# A nanobody against the helical face of a DUF2293 protein

The surface covered by this nanobody consisted of a helix bearing both charged and hydrophobic side chains, the loop after it, and the start of another helix. It belonged to a DUF2293 domain-containing protein from Lentisphaerota. All structures and outcomes here were computed rather than measured, so real binding may differ.

Target sequence: MTMKKPAATPETIAVIDRENGLWYQGKTVTPPAGWKFLPSGDAALTRRVKLAGPHWVVNTFYRNKLSAIGLWAPADIIAAEKTRRKQELASPEYQKRLAASRRQRDKKQARYADEFRAAVLAFLDFAPKWSAVAERLADAVTEHAVPVGSGTVARTERISIEERAEAAVIAWMRHQTSNYDKMSVAHISGERRRVRHEINLESRFVLKEYRRGWDVDQRSCPLAKALRRFDREKDRQSD

Starting nanobody: QVQLQESGGGLVQAGGSLRLSCAASGNISSSFSMGWYRQAPGKEREFVAAIYRSGSITYADSVKGRFTISRDNAKNTVYLQMNSLKPEDTAVYYCASALGPYWGQGTQVTVSS

Modelled complex:
């Protein structure tokens, strides 16, 4: 195609993996003899193999974006760097850094759980005589919505922490004080949303009794019953 | 949207009885939580009784044994049967529903000694 002298294929290139082979500059290409494929997954290993010698970065299209899926490189370089990486991962220094990273992530999750719990208590706004019930409910809602120690930080940035706390309380009460999740609801437009709304209003009705500081019979109140069930389940999981 | 109508208040001698009604209308399911509350002159509004969607019932300690809350689902109406009335029960009585406005207009109960 070009009138310039043909250039040798460079030792280090980027290729595109397609259904009929690896492509470079409009032509299919084959990796040199003695090379092996290293799939992506360990960024430190991949970087060191790249630095140690010639390589072909292999890309593929994913949702109209190029994504690296691995590289081709001399098999002896890959083997040597794998051995070095394995020794490094076993080192006390690496294990110490990994433990520190885990502790920092867990600390962030615990801080968020504390903030969320405070937002729950603010939303509840129970009268002082019901503060023990508020604390128990805040614990239950926070544990369900922000499980600490799971290794997962599940939260949304779309809405405020106050809105998240309100939604979590209402959802917790709907699931714990009703059979909503097990209800058979007709597939008529809007019916499931209407039933959920009515159950949410029931939950708010119960919460208002505690906010006003009224005497509430702890044997029969739906919230009190739900908290006792939650406490029993928590005790079983601790065993 | 649920609308509430209280009725049944009046003047009664101590030891007497009254039956309050709270009729709910609008687009409602057959079971919903309702409560009775009262406010005496110069005092804060206080809880009297509630019947929950589940059918569970709770009473304030000051009325246990004297007042009975019940529900007629066919009429969407909740009743408060008040027996052995005392001058201390004198108040405006309000009903509230989980499905509608928290407070209705109220009905006056006056117990003379």
């Amino acid at each position: 195609m070009t009138m310039k002298k043909p250039a040798a294929t460079p030792e280090t290139i980027a290729v595109i993996d397609r259904e009929n082979g690896l492509w470079y500059q409009g032509k299919t290409v084959t990796p040199p003899a003695g090379w092996k494929f290293l799939p992506s997954g360990d960024a430190a290993l991949t970087r060191r193999v790249k630095l140690a010698g010639p390589h072909w970065v292999v890309n593929t299209f994913y949702r109209n974006k190029l994504s690296a899926i691995g590289l081709w490189a001399p098999a002896d370089i890959i083997a040597a760097e794998k051995t070095r990486r394995k020794q490094e991962l076993a080192s006390p220094e690496y294990q110490k850094r990994l433990a520190a990273s885990r502790r920092q992530r867990d600390k962030k999750q615990a801080r968020y759980a504390d903030e969320f719990r405070a937002a729950v208590l603010a939303f509840l706004d129970f009268a002082p005589k019901w503060s023990a019930v508020a604390e128990r409910l805040a614990d239950a809602v926070t544990e369900h919505a922000v499980p600490v120690g799971s290794g997962t930080v599940a939260r949304t940035e779309r809405i405020s922490i106050e809105e998240r706390a309100e939604a979590a309380v209402i959802a917790w009460m709907r699931h714990q004080t009703s059979n909503y999740d097990k209800m058979s609801v007709a597939h008529i437009s809007g019916e499931r949303r209407r039933v959920r709304h009515e159950i949410n209003l029931e939950s708010r009705f119960v919460l208002k009794e505690y906010r006003r500081g009224w005497d509430v019979d702890q044997r029969s109140c739906p919230l009190a019953k739900a908290l006792r069930r939650f406490d029993r389940e928590k005790d079983r999981q601790s065993d | 949207q649920v609308q509430l109508q209280e009725s049944g208040g009046g003047l009664v001698q101590a030891g007497g009885s009254l039956r309050l009604s709270c009729a709910a209308s609008g687009n409602i399911s057959s079971s919903f939580s309702m409560g009775w509350y009262r406010q005496a002159p110069g005092k804060e509004r206080e809880f009297v009784a509630a019947i929950y969607r589940s059918g569970s019932i709770t009473y304030a300690d000051s009325v246990k044994g004297r007042f009975t809350i019940s529900r007629d689902n066919a009429k969407n109406t909740v009743y408060l049967q008040m027996n052995s009335l005392k001058p201390e029960d004198t108040a405006v009585y309000y009903c509230a529903s989980a499905l509608g406005p928290y407070w209705g207009q109220g009905t006056q109960v006056t117990v003379s000694s």

Numbering is sequential along each chain and follows no antibody scheme. At the start, binder S33 and A98 met target E202 and F205 on the main helix, and binder Y52 reached from that helix to target P222. Aromatic residues of the binder's framework gathered around W214 in the target loop.

## The main helix and its neighbour

The first round combined the binder edits N27Q and A98M. N27, in CDR1, only grazed target R194 and E198, while A98, in CDR3, rested against target E202 and F205. The pair ranked worse than the start and was dropped. The variant could not be placed reliably on the target. Methionine may have been too long for the space against the helix, but its effect was not separated from that of N27Q.

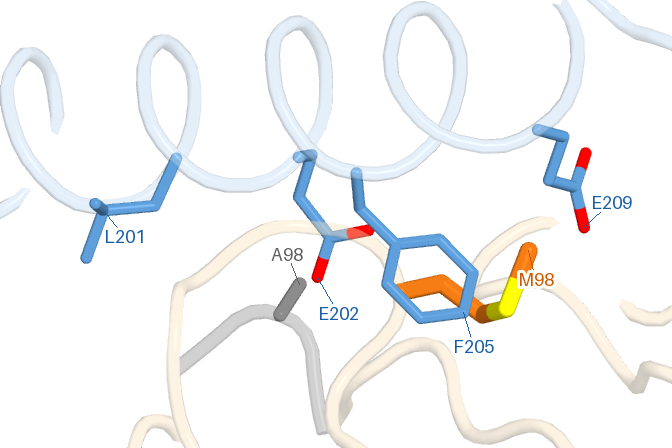
A98M overlaid on the earlier pose near target L201, E202, F205 and E209, with the old side chain gray, the new one orange and target residues blue. These views use one predicted model apiece and draw its polar contacts as dashes; the text follows the consensus of the predictions, so the two can differ.

Next, S54D changed a CDR2 serine that had no lasting contact with the target. Predicted binding improved, and this design became the running best. The aspartate formed a salt bridge with target K225 on the neighbouring helix. Pairing with that positive charge apparently outweighed the loss of binder Y102's packing against target F205 and K208.

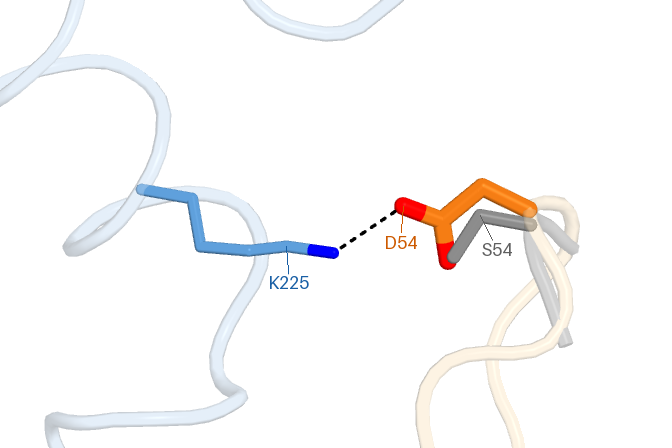
S54D beside target K225.

Y52T shortened the CDR2 tyrosine that lay across target F205, V206, E209 and P222 and hydrogen-bonded to E209. The modelled interface deteriorated sharply, so tyrosine stayed. No dependable pose emerged. Threonine has a hydroxyl too, but it probably lacked both the reach to use it and the broad ring needed to cover this largely hydrophobic patch.

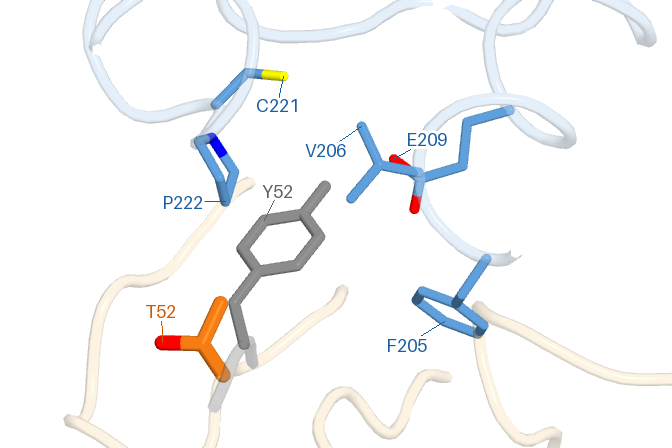
Y52T overlaid on the earlier pose, with target F205, V206, E209, C221 and P222.

T58S and S97F were tried together. Binder T58, in CDR2, leaned on target D217, and S97, in CDR3, brushed target F205. This variant ranked far worse and was set aside. Its placement was uncertain, leaving no new contacts to inspect. A phenyl ring at 97 could have crowded CDR3, although removing threonine's methyl group at 58 may also have mattered.

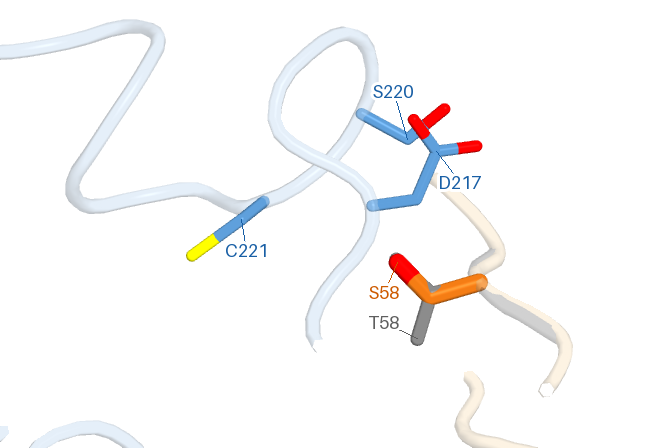
T58S on the earlier pose, near target D217, S220 and C221.

## Around target F205

A98S added a hydroxyl to the binder alanine lying against target E202 and F205. Predicted binding was essentially unchanged, and the running best kept alanine. Serine still packed against F205, though no longer against E202, suggesting that the site could accommodate a small polar group without gaining from it.

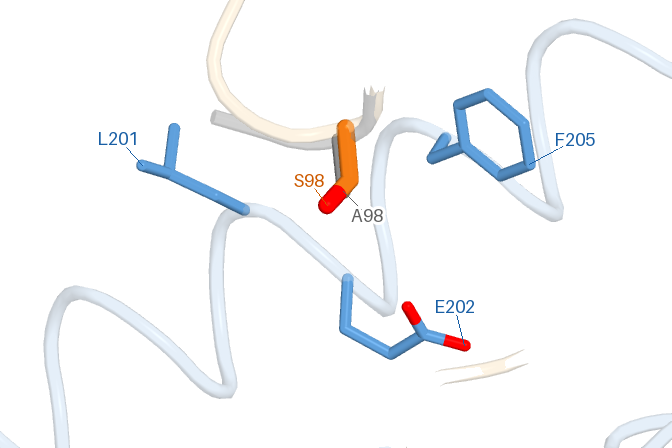
A98S with target L201, E202 and F205.

A98G instead removed the methyl group from that same contact with target E202 and F205. The design was predicted to bind far worse and was discarded. It had no convincing pose. Glycine may have left a gap against the helix or made CDR3 too flexible. Read alongside the serine result, this suggested that position 98 needed at least a small side chain.

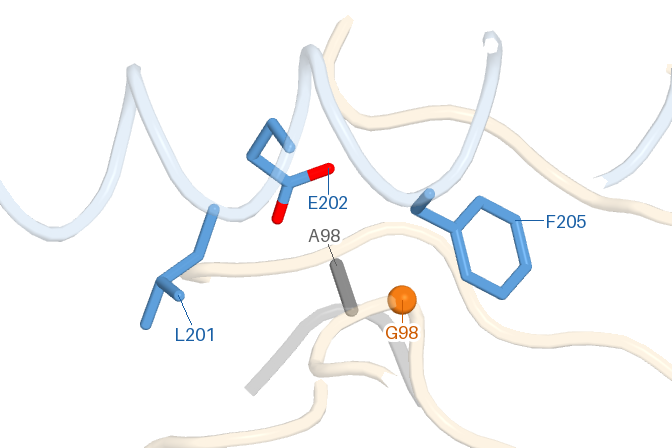
A98G overlaid on the earlier pose beside target L201, E202 and F205.

The following round paired Y52S with L99N. Binder Y52 covered the patch around target V206, and L99, in CDR3, lay against target E198 and L201. Predicted binding was greatly reduced, and neither edit was kept. The binding geometry was unresolved. Both edits exchanged packing surface for polar groups, and the earlier Y52T result suggested that losing the ring could have been enough.

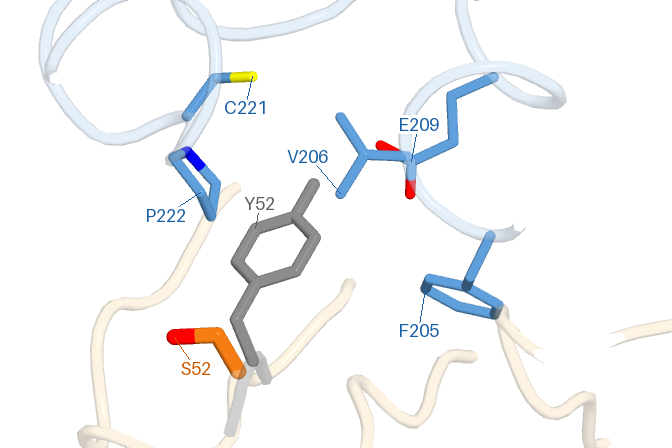
Y52S on the earlier pose, among target F205, V206, E209, C221 and P222.

S97M and L99F enlarged the binder serine that skimmed target F205 and the leucine that met target E198 and L201. Together they were expected to hurt badly, leaving the running best as it was. No trustworthy arrangement was found. Extra bulk may have held CDR3 away from the helix, though neither edit could be blamed individually.

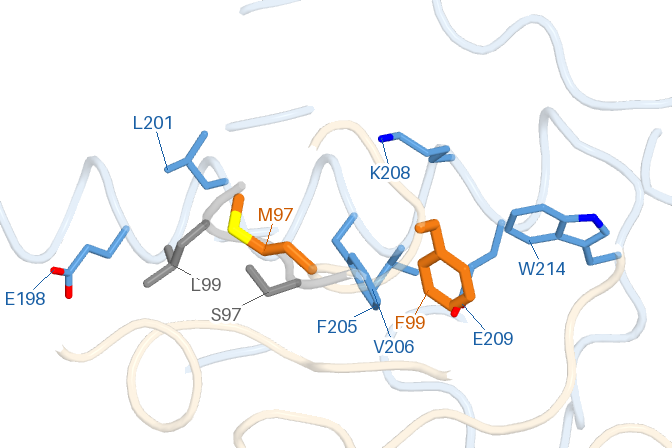
L99F and S97M on the earlier pose, with target E198, L201, F205, V206, K208, E209 and W214.

## Charged side chains along the helices

M34T in CDR1 came with P101D in CDR3. Binder M34 made only glancing contact with target F205, as did P101 with target K208. The pair ranked better, and both edits entered the running best. T34 remained marginal to the interface, whereas D101 formed a salt bridge with K208. That charge pair was the likelier explanation, but neither edit was tested alone.

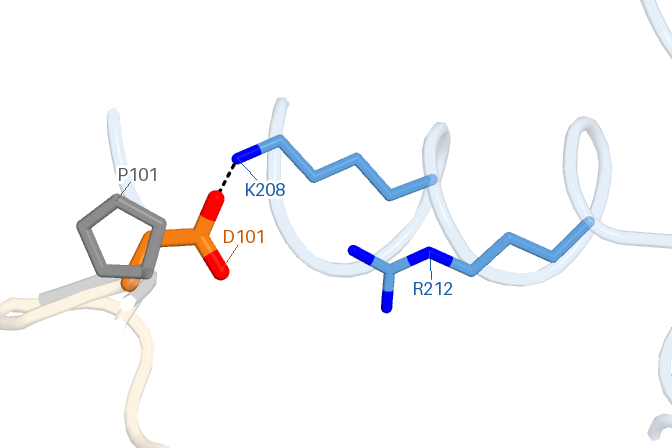
P101D near target K208 and R212.

D54T and S97D removed the binder aspartate paired with target K225 and placed another where serine had lightly touched target F205. The result ranked far worse and was not carried forward. Without a reliable pose, the cause could only be inferred: threonine could not preserve the salt bridge, and a carboxylate beside an aromatic face may have been poorly solvated.

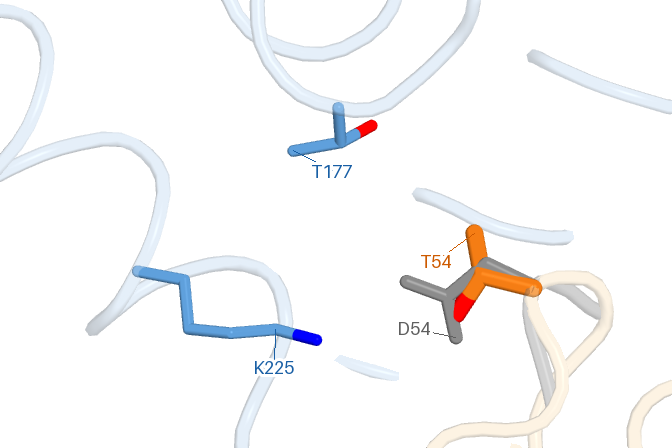
D54T overlaid on the earlier pose, with target T177 and K225.

F32L and R53K changed binder residues facing target E202, which F32 in CDR1 grazed and R53 in CDR2 packed against. The modelled interface deteriorated, so both original residues stayed. Yet L32 now packed against target E198 and E202, and K53 kept the E202 contact while adding a salt bridge to E198. These contacts did not explain the decline, a reminder that a new charge pair need not improve a design.

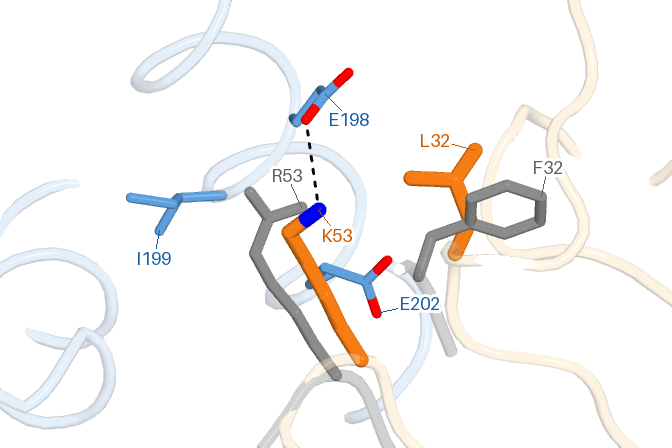
R53K and F32L facing target E198, I199 and E202.

D54W and A98L replaced the binder's partner for target K225 and its alanine against target E202 and F205. Predicted binding fell steeply, and the running best stood. The variant had no well-defined placement. Tryptophan gave up the negative charge, and leucine may have overfilled position 98, as suspected for methionine.

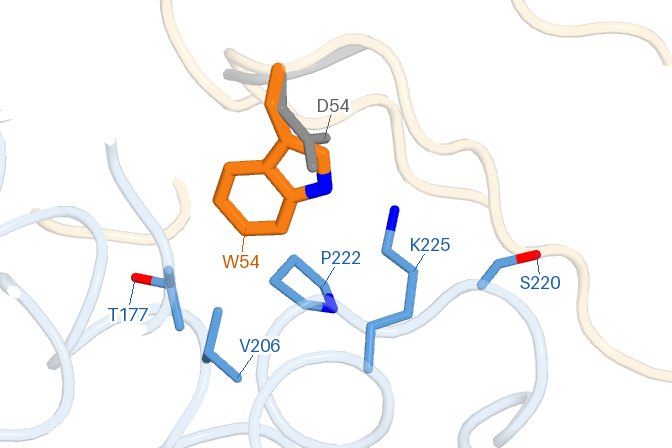
D54W on the earlier pose, near target T177, V206, S220, P222 and K225.

## The target loop and its flanking helices

T58N was combined with L99I. By then, binder T58 only brushed target D217 and S220, and L99 rested on target E198. This design was predicted to bind better and became the running best. N58 hydrogen-bonded to the backbone of target D215 and D217 and packed against V216, while I99 met target L201. Elsewhere, binder S29 gained a hydrogen bond to target R194, and binder D61 a backbone hydrogen bond with target D215. An amide suits exposed loop backbone, and isoleucine suits a leucine neighbour, so either edit could have contributed.

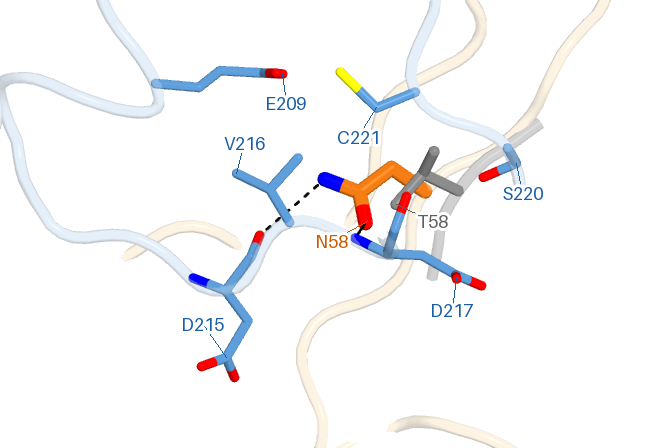
T58N with target E209, D215, V216, D217, S220 and C221.

S31G and N58T changed a CDR1 serine at the fringe of target E202 and the asparagine bonded to the target loop. Predicted binding was reduced, and neither edit was retained. G31 had no steady contact, and T58 again merely skimmed target D217 and S220. Binder D61 lost its hydrogen bond with target D215, along with their close approach of like charges, while binder W103 gained packing against target W214. The result supported a role for asparagine's backbone bonds, although S31G may have shared the blame.

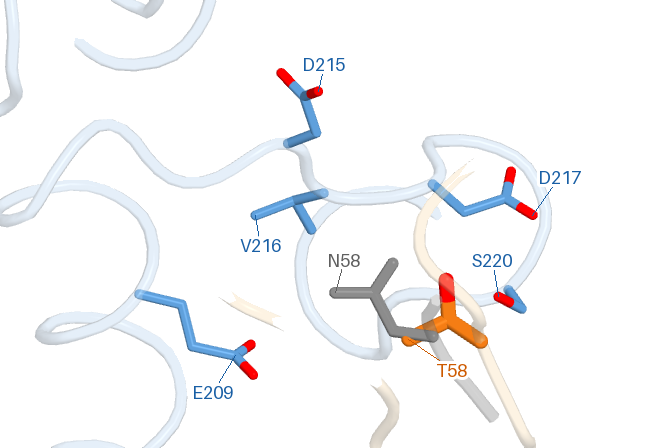
N58T beside target E209, D215, V216, D217 and S220.

D54S and A98S put serines in place of the binder aspartate bridging to target K225 and the alanine against target E202 and F205. The variant ranked far worse and was rejected. S54 had no stable partner, whereas S98 kept the packing and added a hydrogen bond to E202. Binder N58 and D61 lost their hydrogen bonds with target D215, and binder S56 its packing on target S220, though N58 gained packing on target D217. Since A98S alone had been neutral in an earlier design, losing the salt bridge was the more probable cause.

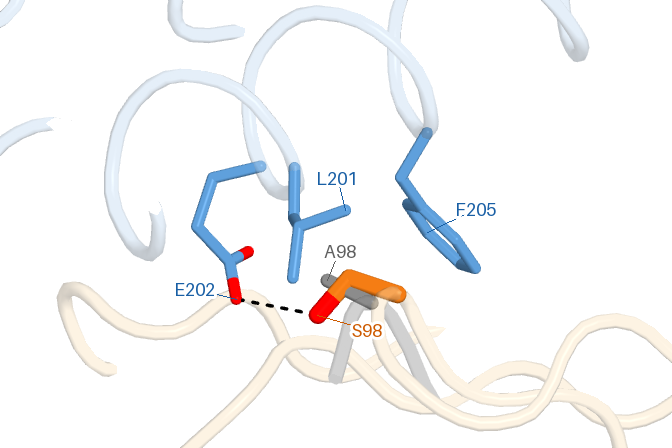
A98S against target L201, E202 and F205.

## The interface as a whole

The best design overall carried M34T, S54D, T58N, L99I and P101D. It ranked far better than the start, and its interface was predicted with confidence.

Final nanobody: QVQLQESGGGLVQAGGSLRLSCAASGNISSSFSTGWYRQAPGKEREFVAAIYRDGSINYADSVKGRFTISRDNAKNTVYLQMNSLKPEDTAVYYCASAIGDYWGQGTQVTVSS

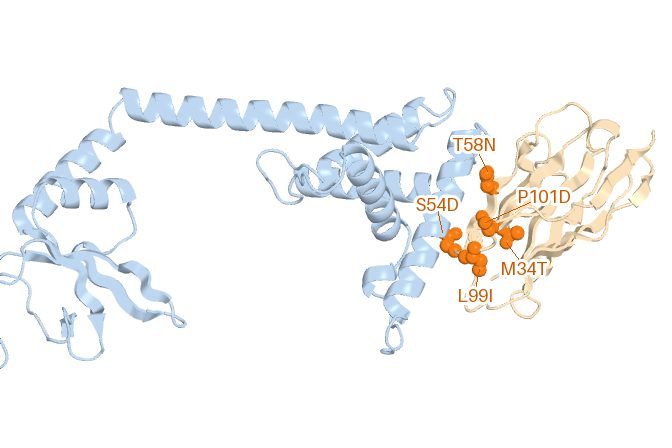
The final complex, with the target pale blue, the binder pale orange and side chains that differ from the start as orange spheres.

The predictions favored a tyrosine at binder position 52, covering target F205, V206 and P222 and bonding to E209, with an aspartate at 54 to meet target K225. They also favored alanine or serine at 98 against target F205 and, as a pair, asparagine at 58 for the target loop's backbone and isoleucine at 99 for target L201. Binder S33 on target E202, and binder Y37 and F47 on target W214, persisted but were never varied. M34T and P101D helped jointly, although the salt bridge to target K208 was not among the final contacts.

The predictions disfavored shrinking binder Y52 or putting glycine at 98. On the weaker evidence of paired edits, they also argued against removing the charge at 54, placing bulk or an acid at 97, and putting large side chains at 98.